Student: A tryptophan on a strand, sharing its sheet with two arginines, marks this site on the DUF4367 domain-containing protein from Poribacteria bacterium.

The target sequence is: MFIMNITLESIRLTVTDLSAYSARLSSTQELYSPTAPAKPIAQFGWRDRWWLNNAPASQVVLNYWFFQSADEAYTAADEGRARLSPRTISKFGGHESIYQPVSTDQVTLGDSVWQAGANWLFVRDTVVVLVAEIGGQVSDEITLDIARKILDKIENVLQ

The starting 90-residue minibinder is: MTEEERIKQEKEIFVEQAKIIIVLAKRDGDKDQARYVESLKKNAEEHPEKLLTEEGKIARKFIDSEYEDERINYLFEGGTEEDFEALKNQ

The predicted pose of the binder on its target:
């Protein structure tokens, strides 16, 4: 079996992929922090911000980070999640910010999965994905569906 | 806590979090996001009592969730809580 490269273009969701949600890509951003590098350091990071149902109050943000190895991807996701756990929760009573591990037997979403409300953080091979719900208007059933579309693309590359 | 005190507290938190979101949206060149959040911030400054209404709840949930997403990304990329909070001063 040849080693397959997972690239942003091979797994990035398109408007066609999200057509069930009347999605509009409102912005894109390369994720880069040259003054505060993560450990392990991602080779590349990307964010797509989607408006669902043409509503700015109903957004899903898709974050992709690419690593040199699966061990680095796992370590980065686990360290990132762990650094979030002891933070101050919003006083407005919004969504939960604490990511909890989810059994991959109960939710099939890659190699390792964490959930915080309607947000999903998962690792598959060398890729870390964060699907973030913005505004409280999008259910965790919808965000899980979106996360699984990304996973399906990753699985297709790894075939 | 009185309703007046609750409104003042919720306005303060809302406005401070919105400031950070606006700074980051402008750095990212996300004009639509910056404009949207600036409008939410202005409305909260001018009509803070509306933050306790059902419409205000939608705005508060948006600001809370967007703030968390930006904070998560900042910390995930190796930043610190202190540096993130300091963004409101720019």
């Amino acid at each position: 079996m040849f080693i397959m490269n997972i690239t942003l273009e091979s797994i990035r969701l398109t408007v066609t992929d999200l057509s069930a949600y009347s999605a509009r890509l409102s912005s894109t951003q390369e994720l880069y922090s040259p003054t505060a590098p993560a450990k392990p350091i991602a080779q590349f990071g990307w964010r797509d911000r989607w408006w669902l149902n043409n509503a700015p109050a109903s957004q899903v943000v898709l974050n992709y980070w690419f690593f040199q190895s699966a061990d680095e991807a796992y370590t980065a996701a686990d360290e990132g999640r762990a650094r979030l756990s002891p933070r101050t929760i919003s006083k407005f009573g919004g969504h939960e910010s604490i990511y909890q591990p989810v059994s991959t037997d109960q939710v099939t979403l890659g190699d390792s999965v964490w959930q915080a409300g309607a947000n999903w953080l998962f690792v598959r091979d060398t890729v870390v994905v964060l699907v973030a719900e913005i505004g409280g208007q999008v259910s965790d059933e919808i965000t899980l569906d979106i996360a699984r579309k990304i996973l399906d693309k990753i699985e297709n590359v790894l075939q | 806590m009185t309703e007046e005190e609750r409104i003042k507290q919720e306005k303060e938190i809302f406005v401070e979090q919105a400031k950070i979101i606006i700074v980051l949206a402008k750095r990212d060149g996300d004009k639509d996001q910056a404009r949207y959040v600036e409008s939410l911030k202005k409305n909260a400054e001018e009509h803070p009592e509306k933050l306790l209404t059902e419409e205000g709840k939608i705005a508060r949930k948006f600001i809370d969730s967007e703030y968390e997403d930006e904070r998560i990304n900042y910390l995930f990329e190796g930043g610190t809580e202190e540096d993130f909070e300091a963004l409101k001063n720019q």

How is each step judged?

Tutor: Against the parent sequence, meaning the best design so far. All structures and outcomes here are computed predictions, with nothing measured.

Student: What consequence does the binder substitution R71E have for binding?

Tutor: None is predicted. R71, on binder helix 4, lies against target R87 despite their like charges. Glutamate removes that pairing but finds no steady partner, so relieved repulsion may offset lost packing. The parent sequence stays.

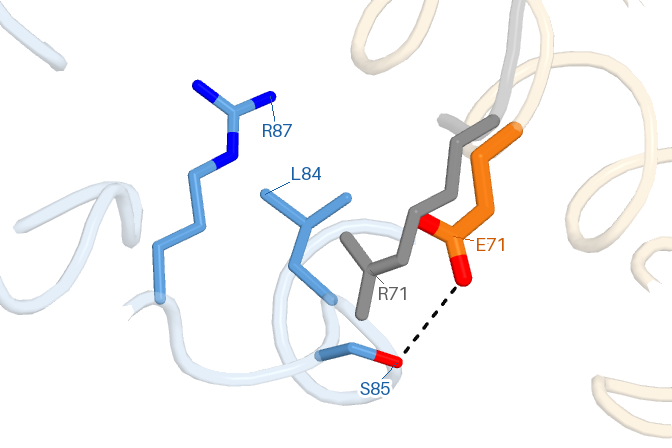
R71E, with the old side chain in gray, the new one in orange, and target L84, S85 and R87 in blue. In every panel, a dashed line is a polar contact in that particular model; the discussion ignores those that don't recur across predictions.

Student: Is F14V with I58M beneficial, detrimental or neutral?

Tutor: Beneficial in the prediction, so both carry forward. Position 14 on helix 1 has no steady target contact either way, and either residue at 58 only grazes target G135 and Q137. Binder D69 gains a salt bridge to target R47, but the contacts don't reveal which substitution helps.

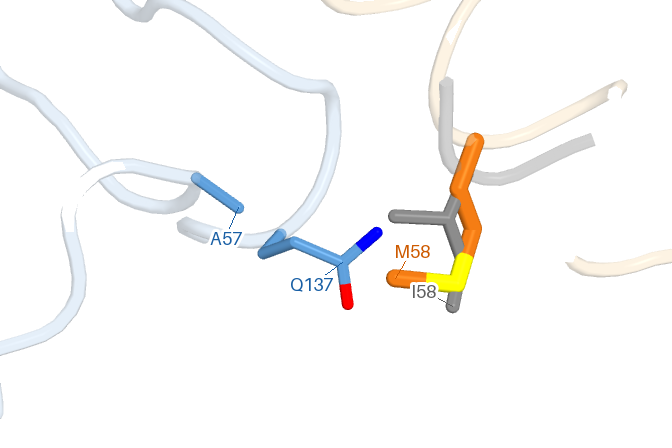
I58M beside target A57 and Q137.

Student: Would you keep I72G or drop it?

Tutor: Keep it; predicted binding improves. I72 on helix 4 rests against target L84, Y99 and L130, whereas glycine only brushes R83 and L84. Removing the side chain may let the helix settle differently: binder K61, E68 and F76 gain contacts with target G136, P86 and L84, respectively, though some others disappear.

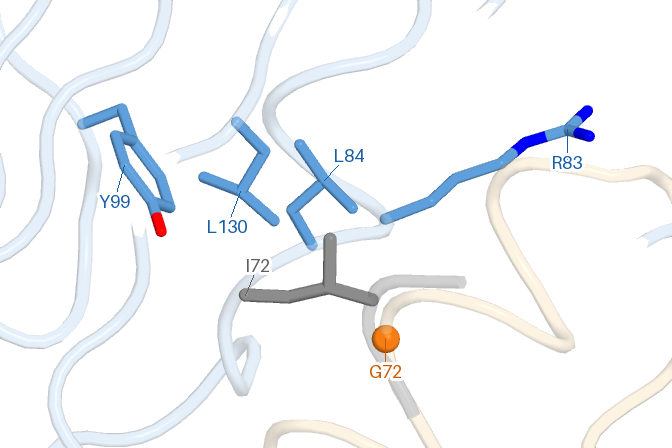
I72G with target R83, L84, Y99 and L130.

Student: Does E68R improve binding, or is it a liability?

Tutor: It's a large predicted liability, and is dropped. Binder E68 sits against target P86, but the variant has no reliable pose. A long, positive side chain may be unwelcome near target R87, though that is only inference.

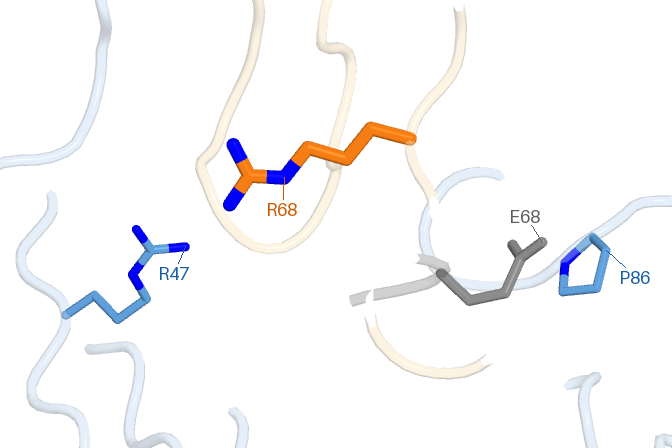
E68R laid onto the parent's pose, with target R47 and P86.

Student: How would you summarise D30Q with S65N?

Tutor: Predicted binding is unaltered, so neither is retained. In the binder's loop, Q30 keeps the hydrogen bond to target S27 and trades the R49 salt bridge for a hydrogen bond. Binder N65 preserves contacts with target I134 and G135 and adds a bond to the G136 backbone, without net benefit.

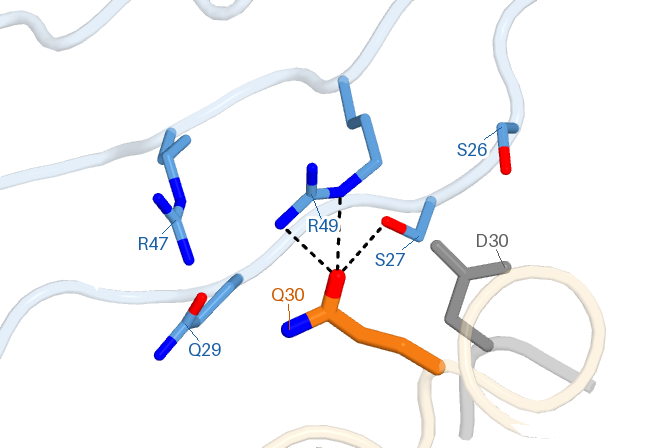
D30Q among target S26, S27, Q29, R47 and R49.

Student: What do E70M and E77N together do to binding?

Tutor: Little, in the model. M70 gives up salt bridges to target R47 and R49, while N77 exchanges target L31, Y32 and a W65 hydrogen bond for contact with P34. The contacts don't explain why these losses are tolerated. The parent sequence stands.

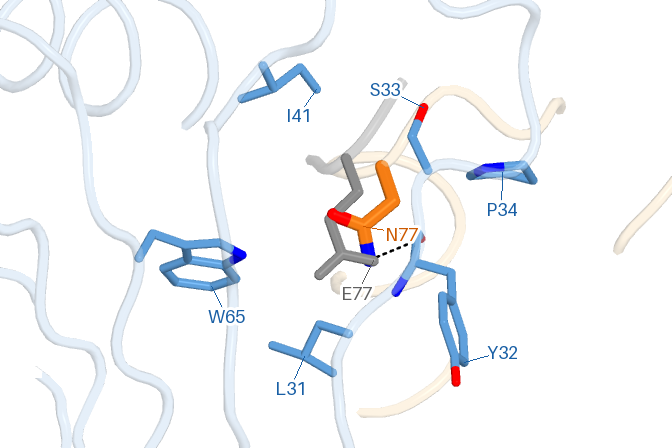
E77N near target L31, Y32, P34 and W65.

Student: Which label fits Y36S: beneficial, detrimental or neutral?

Tutor: Strongly detrimental, by prediction, so tyrosine stays. Y36 on helix 2 leans on target P56, whereas serine holds no steady contact. The pose shifts, and contacts with target G136 and Y32 vanish. Aromatic rings stack well on proline, so this one probably helps position the binder.

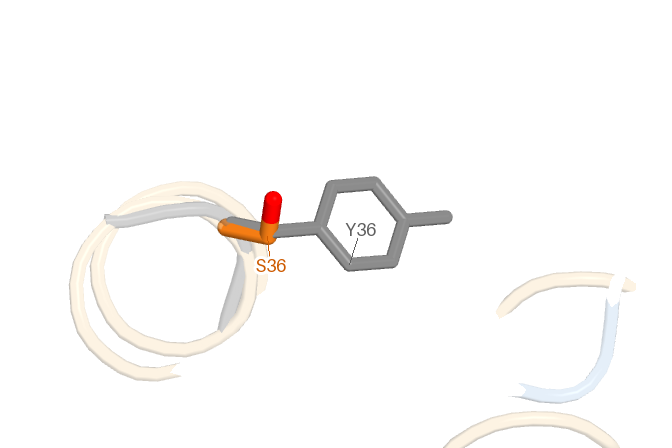
Y36S, with the old binder laid onto the new pose and no target residue close enough to draw.

Student: Would you keep or drop R60W with F62M?

Tutor: Either way, expected binding hardly shifts, and the parent sequence remains. Unlike the arginine, W60 reaches target I89 and K91. M62 holds target I134 and G135 but loses A57 and Q59. The gain and loss may cancel.

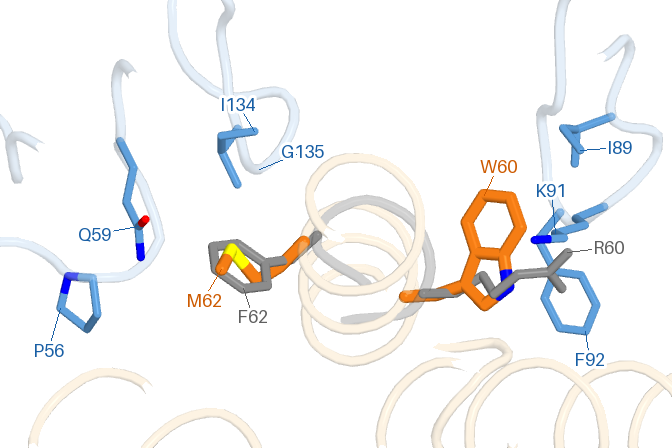
F62M and R60W with target Q59, I89, K91, F92, I134 and G135.

Student: Is F76Y an improvement or a liability?

Tutor: Neither; it's modelled as neutral and left behind. Both rings on helix 4 meet target W65, G80 and L84, with tyrosine touching K39 instead of target A76. The hydroxyl seems to add little.

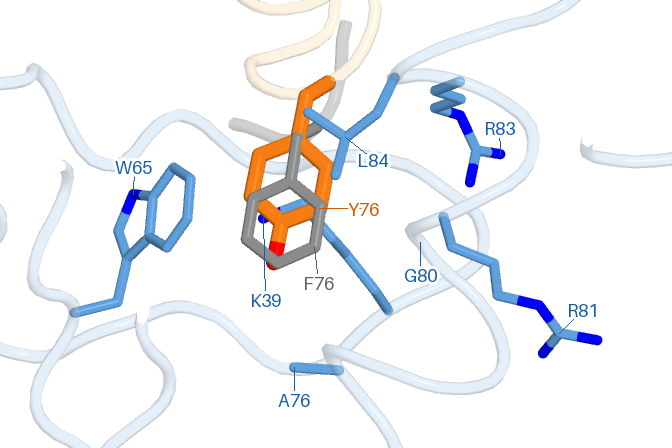
F76Y amid target K39, W65, A76, G80 and L84.

Student: Can you sum up the effect of E68L?

Tutor: Unaltered predicted binding, so E68 stays. Leucine keeps the contact with target P86 and adds I89. The negative charge thus looks dispensable, suggesting that E68R suffers from what arginine introduces.

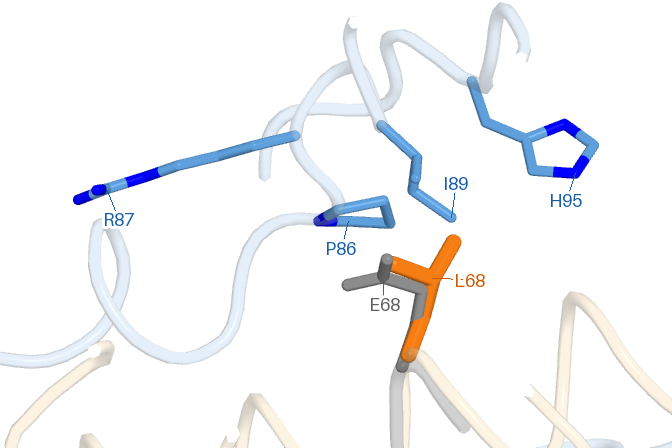
E68L beside target P86, R87, I89 and H95.

Student: What follows from F62T with E77D?

Tutor: No appreciable change in computed binding, and neither carries forward. Threonine only skims target I134 and G135, where the ring also covers A57 and Q59. The shorter D77 still hydrogen-bonds to target W65, touching S33 instead of L31 and Y32. The ring at 62 appears replaceable.

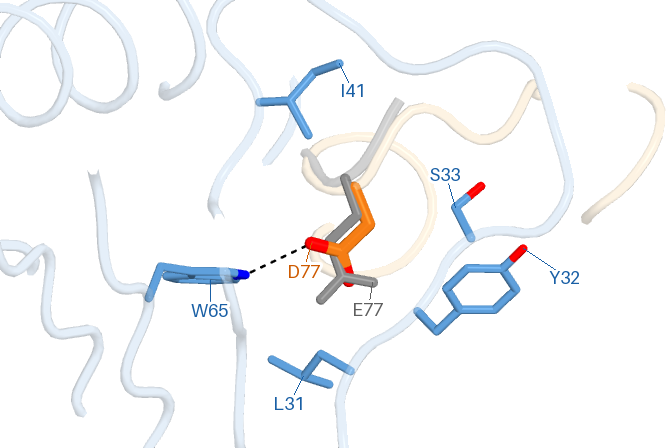
E77D with target L31, Y32, S33 and W65.

Student: How would you label E66L with N73M?

Tutor: Neutral, as predicted, leaving the parent sequence in place. L66 swaps a salt bridge to target R49 for packing against I134. M73 swaps a hydrogen bond to target N63 for packing against R47 and W65. Nonpolar contact may compensate for the lost polar bonds.

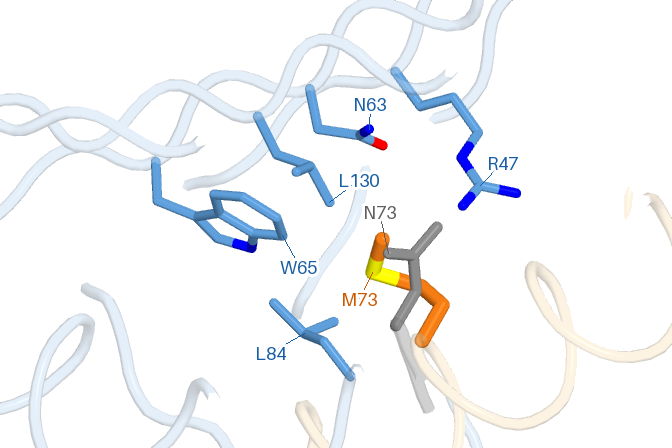
N73M near target R47, N63 and W65.

Student: Is R71K one to keep or drop?

Tutor: Either way; predicted binding doesn't shift, so arginine remains. In this parent sequence it only grazes target R83, S85 and P86, and lysine has no steady partner. As with glutamate, little seems to depend on this side chain.

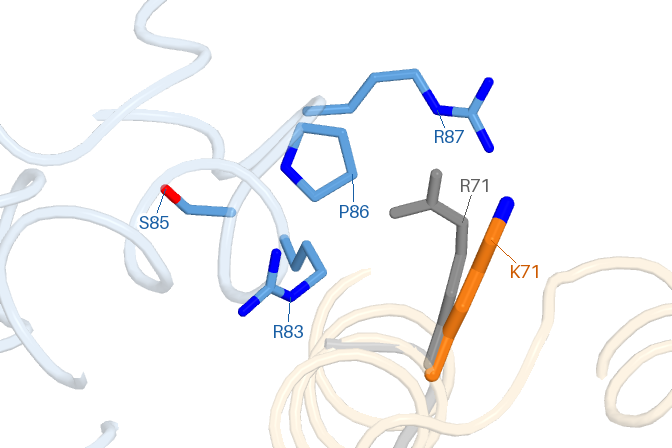
R71K beside target R83, S85, P86 and R87.

Student: Does Q33N with E66I help binding or hurt it?

Tutor: It's predicted to hurt badly, and the pair is dropped. Binder Q33 on helix 2 lies against target R49 and hydrogen-bonds to Q59, while binder E66 forms a salt bridge with R49. The variant yields no dependable pose. Since leucine at 66 is tolerated, asparagine's shorter reach is a suspect, but so are isoleucine's branching and the combination.

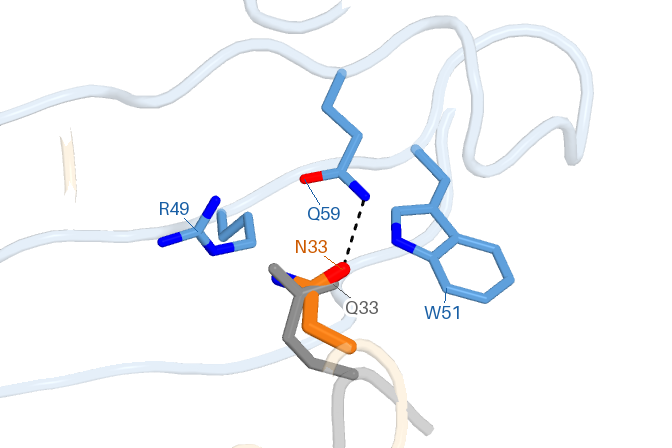
Q33N with target R49, W51 and Q59.

Student: What's the summary for D30N with E66D?

Tutor: Unaltered binding in the model, so neither is adopted. N30 loses the salt bridge to target R49 but hydrogen-bonds to S26 as well as S27. D66 keeps its own bridge to R49 and touches target I134. These conservative substitutions preserve much of the polar network.

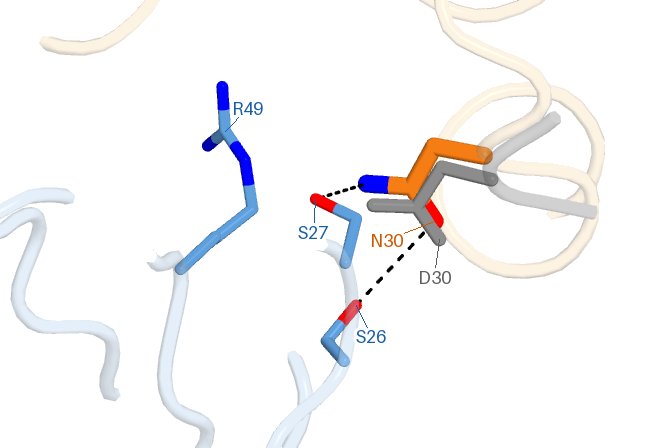
D30N beside target S26, S27 and R49.

Student: What consequence does D30Q with D69Y have?

Tutor: Predicted binding becomes stronger, and both join the parent sequence. D69 on helix 4 contacts only target I134; tyrosine spreads across V61, N63, L130, A132 and I134 and hydrogen-bonds to N63. That chemistry suits a mostly nonpolar sheet patch containing an amide. Q30 bonds to target S27 and R49 and touches Q29. Because D30Q is neutral alongside S65N, tyrosine is the likelier contributor, though no step isolates it.

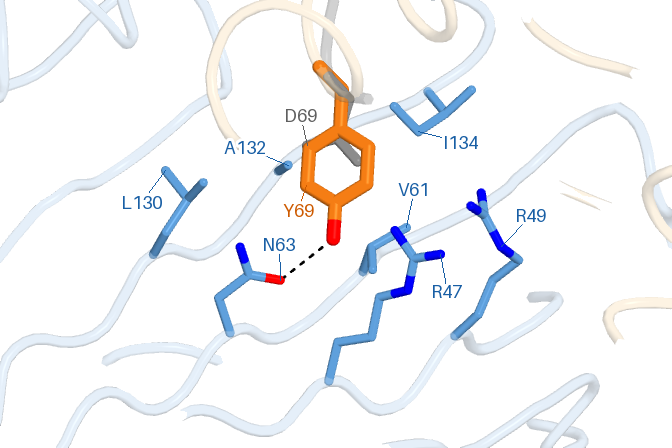
D69Y with target V61, N63, L130, A132 and I134.

Student: Is E10L with N73M beneficial, detrimental or neutral?

Tutor: Neutral by prediction, so the parent sequence holds. Neither residue at binder position 10 steadily contacts the target. M73 replaces the hydrogen bond to target N63 with packing against L31, N63 and W65, apparently another even trade.

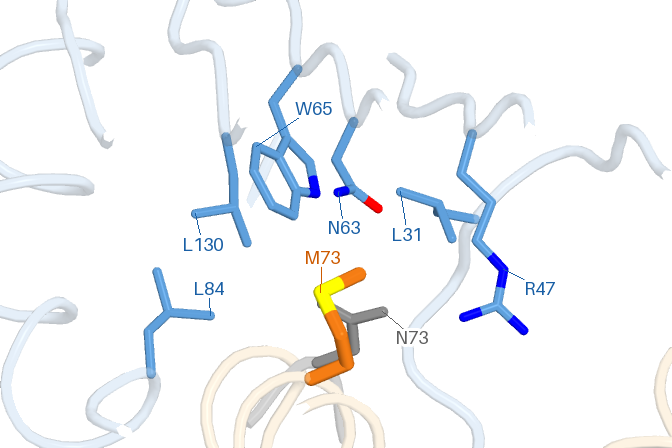
N73M among target L31, R47, N63 and W65.

Student: Would you keep K61Q or drop it?

Tutor: Either way; expected binding is about the same, and lysine stays. Glutamine on helix 4 retains target G136 and adds F92 and G135, while binder R71 loses its hydrogen bond to the target's S85 backbone. Extra contacts need not improve a design.

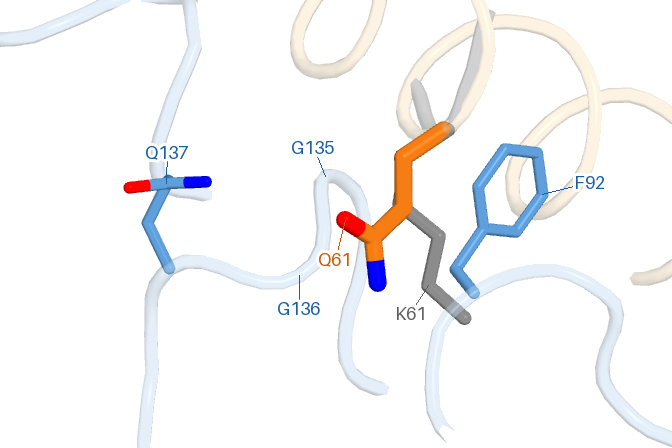
K61Q near target F92, G135, G136 and Q137.

Student: Which design is best overall?

Tutor: The one carrying F14V, D30Q, I58M, D69Y and I72G, which ranks far above the start and has a confidently predicted interface.

Its sequence is: MTEEERIKQEKEIVVEQAKIIIVLAKRDGQKDQARYVESLKKNAEEHPEKLLTEEGKMARKFIDSEYEYERGNYLFEGGTEEDFEALKNQ

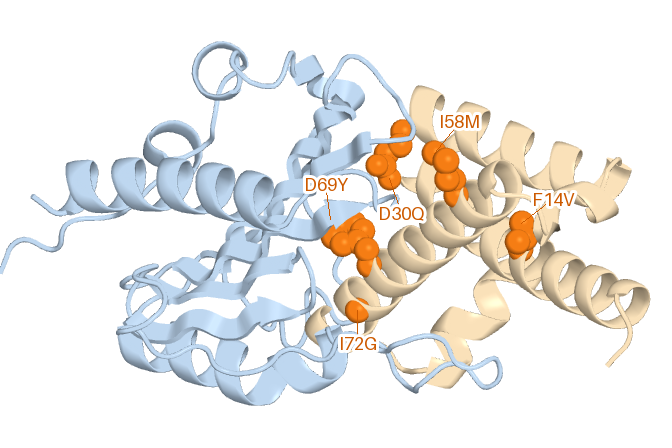
The final complex, with the target pale blue, the binder pale orange, and side chains that differ from the start as orange spheres.

Student: So what does this target want from a binder?

Tutor: The predictions favor helix 4 lying across the target's sheet, with glycine rather than isoleucine at 72 and tyrosine at 69, introduced together with Q30, covering the patch around target V61, L130 and I134. Either phenylalanine or tyrosine at binder 76 suits target W65 and L84. On helix 2, they favor Y36 against target P56, and the best design keeps polar Q30, Q33 and E66 around target R49.

Binder positions 61, 62, 70, 71, 73 and 77 tolerate the substitutions tried, while V14 and M58 help as a pair for unclear reasons. The predictions argue against arginine at 68, shrinking Y36 to serine, and combining Q33N with E66I.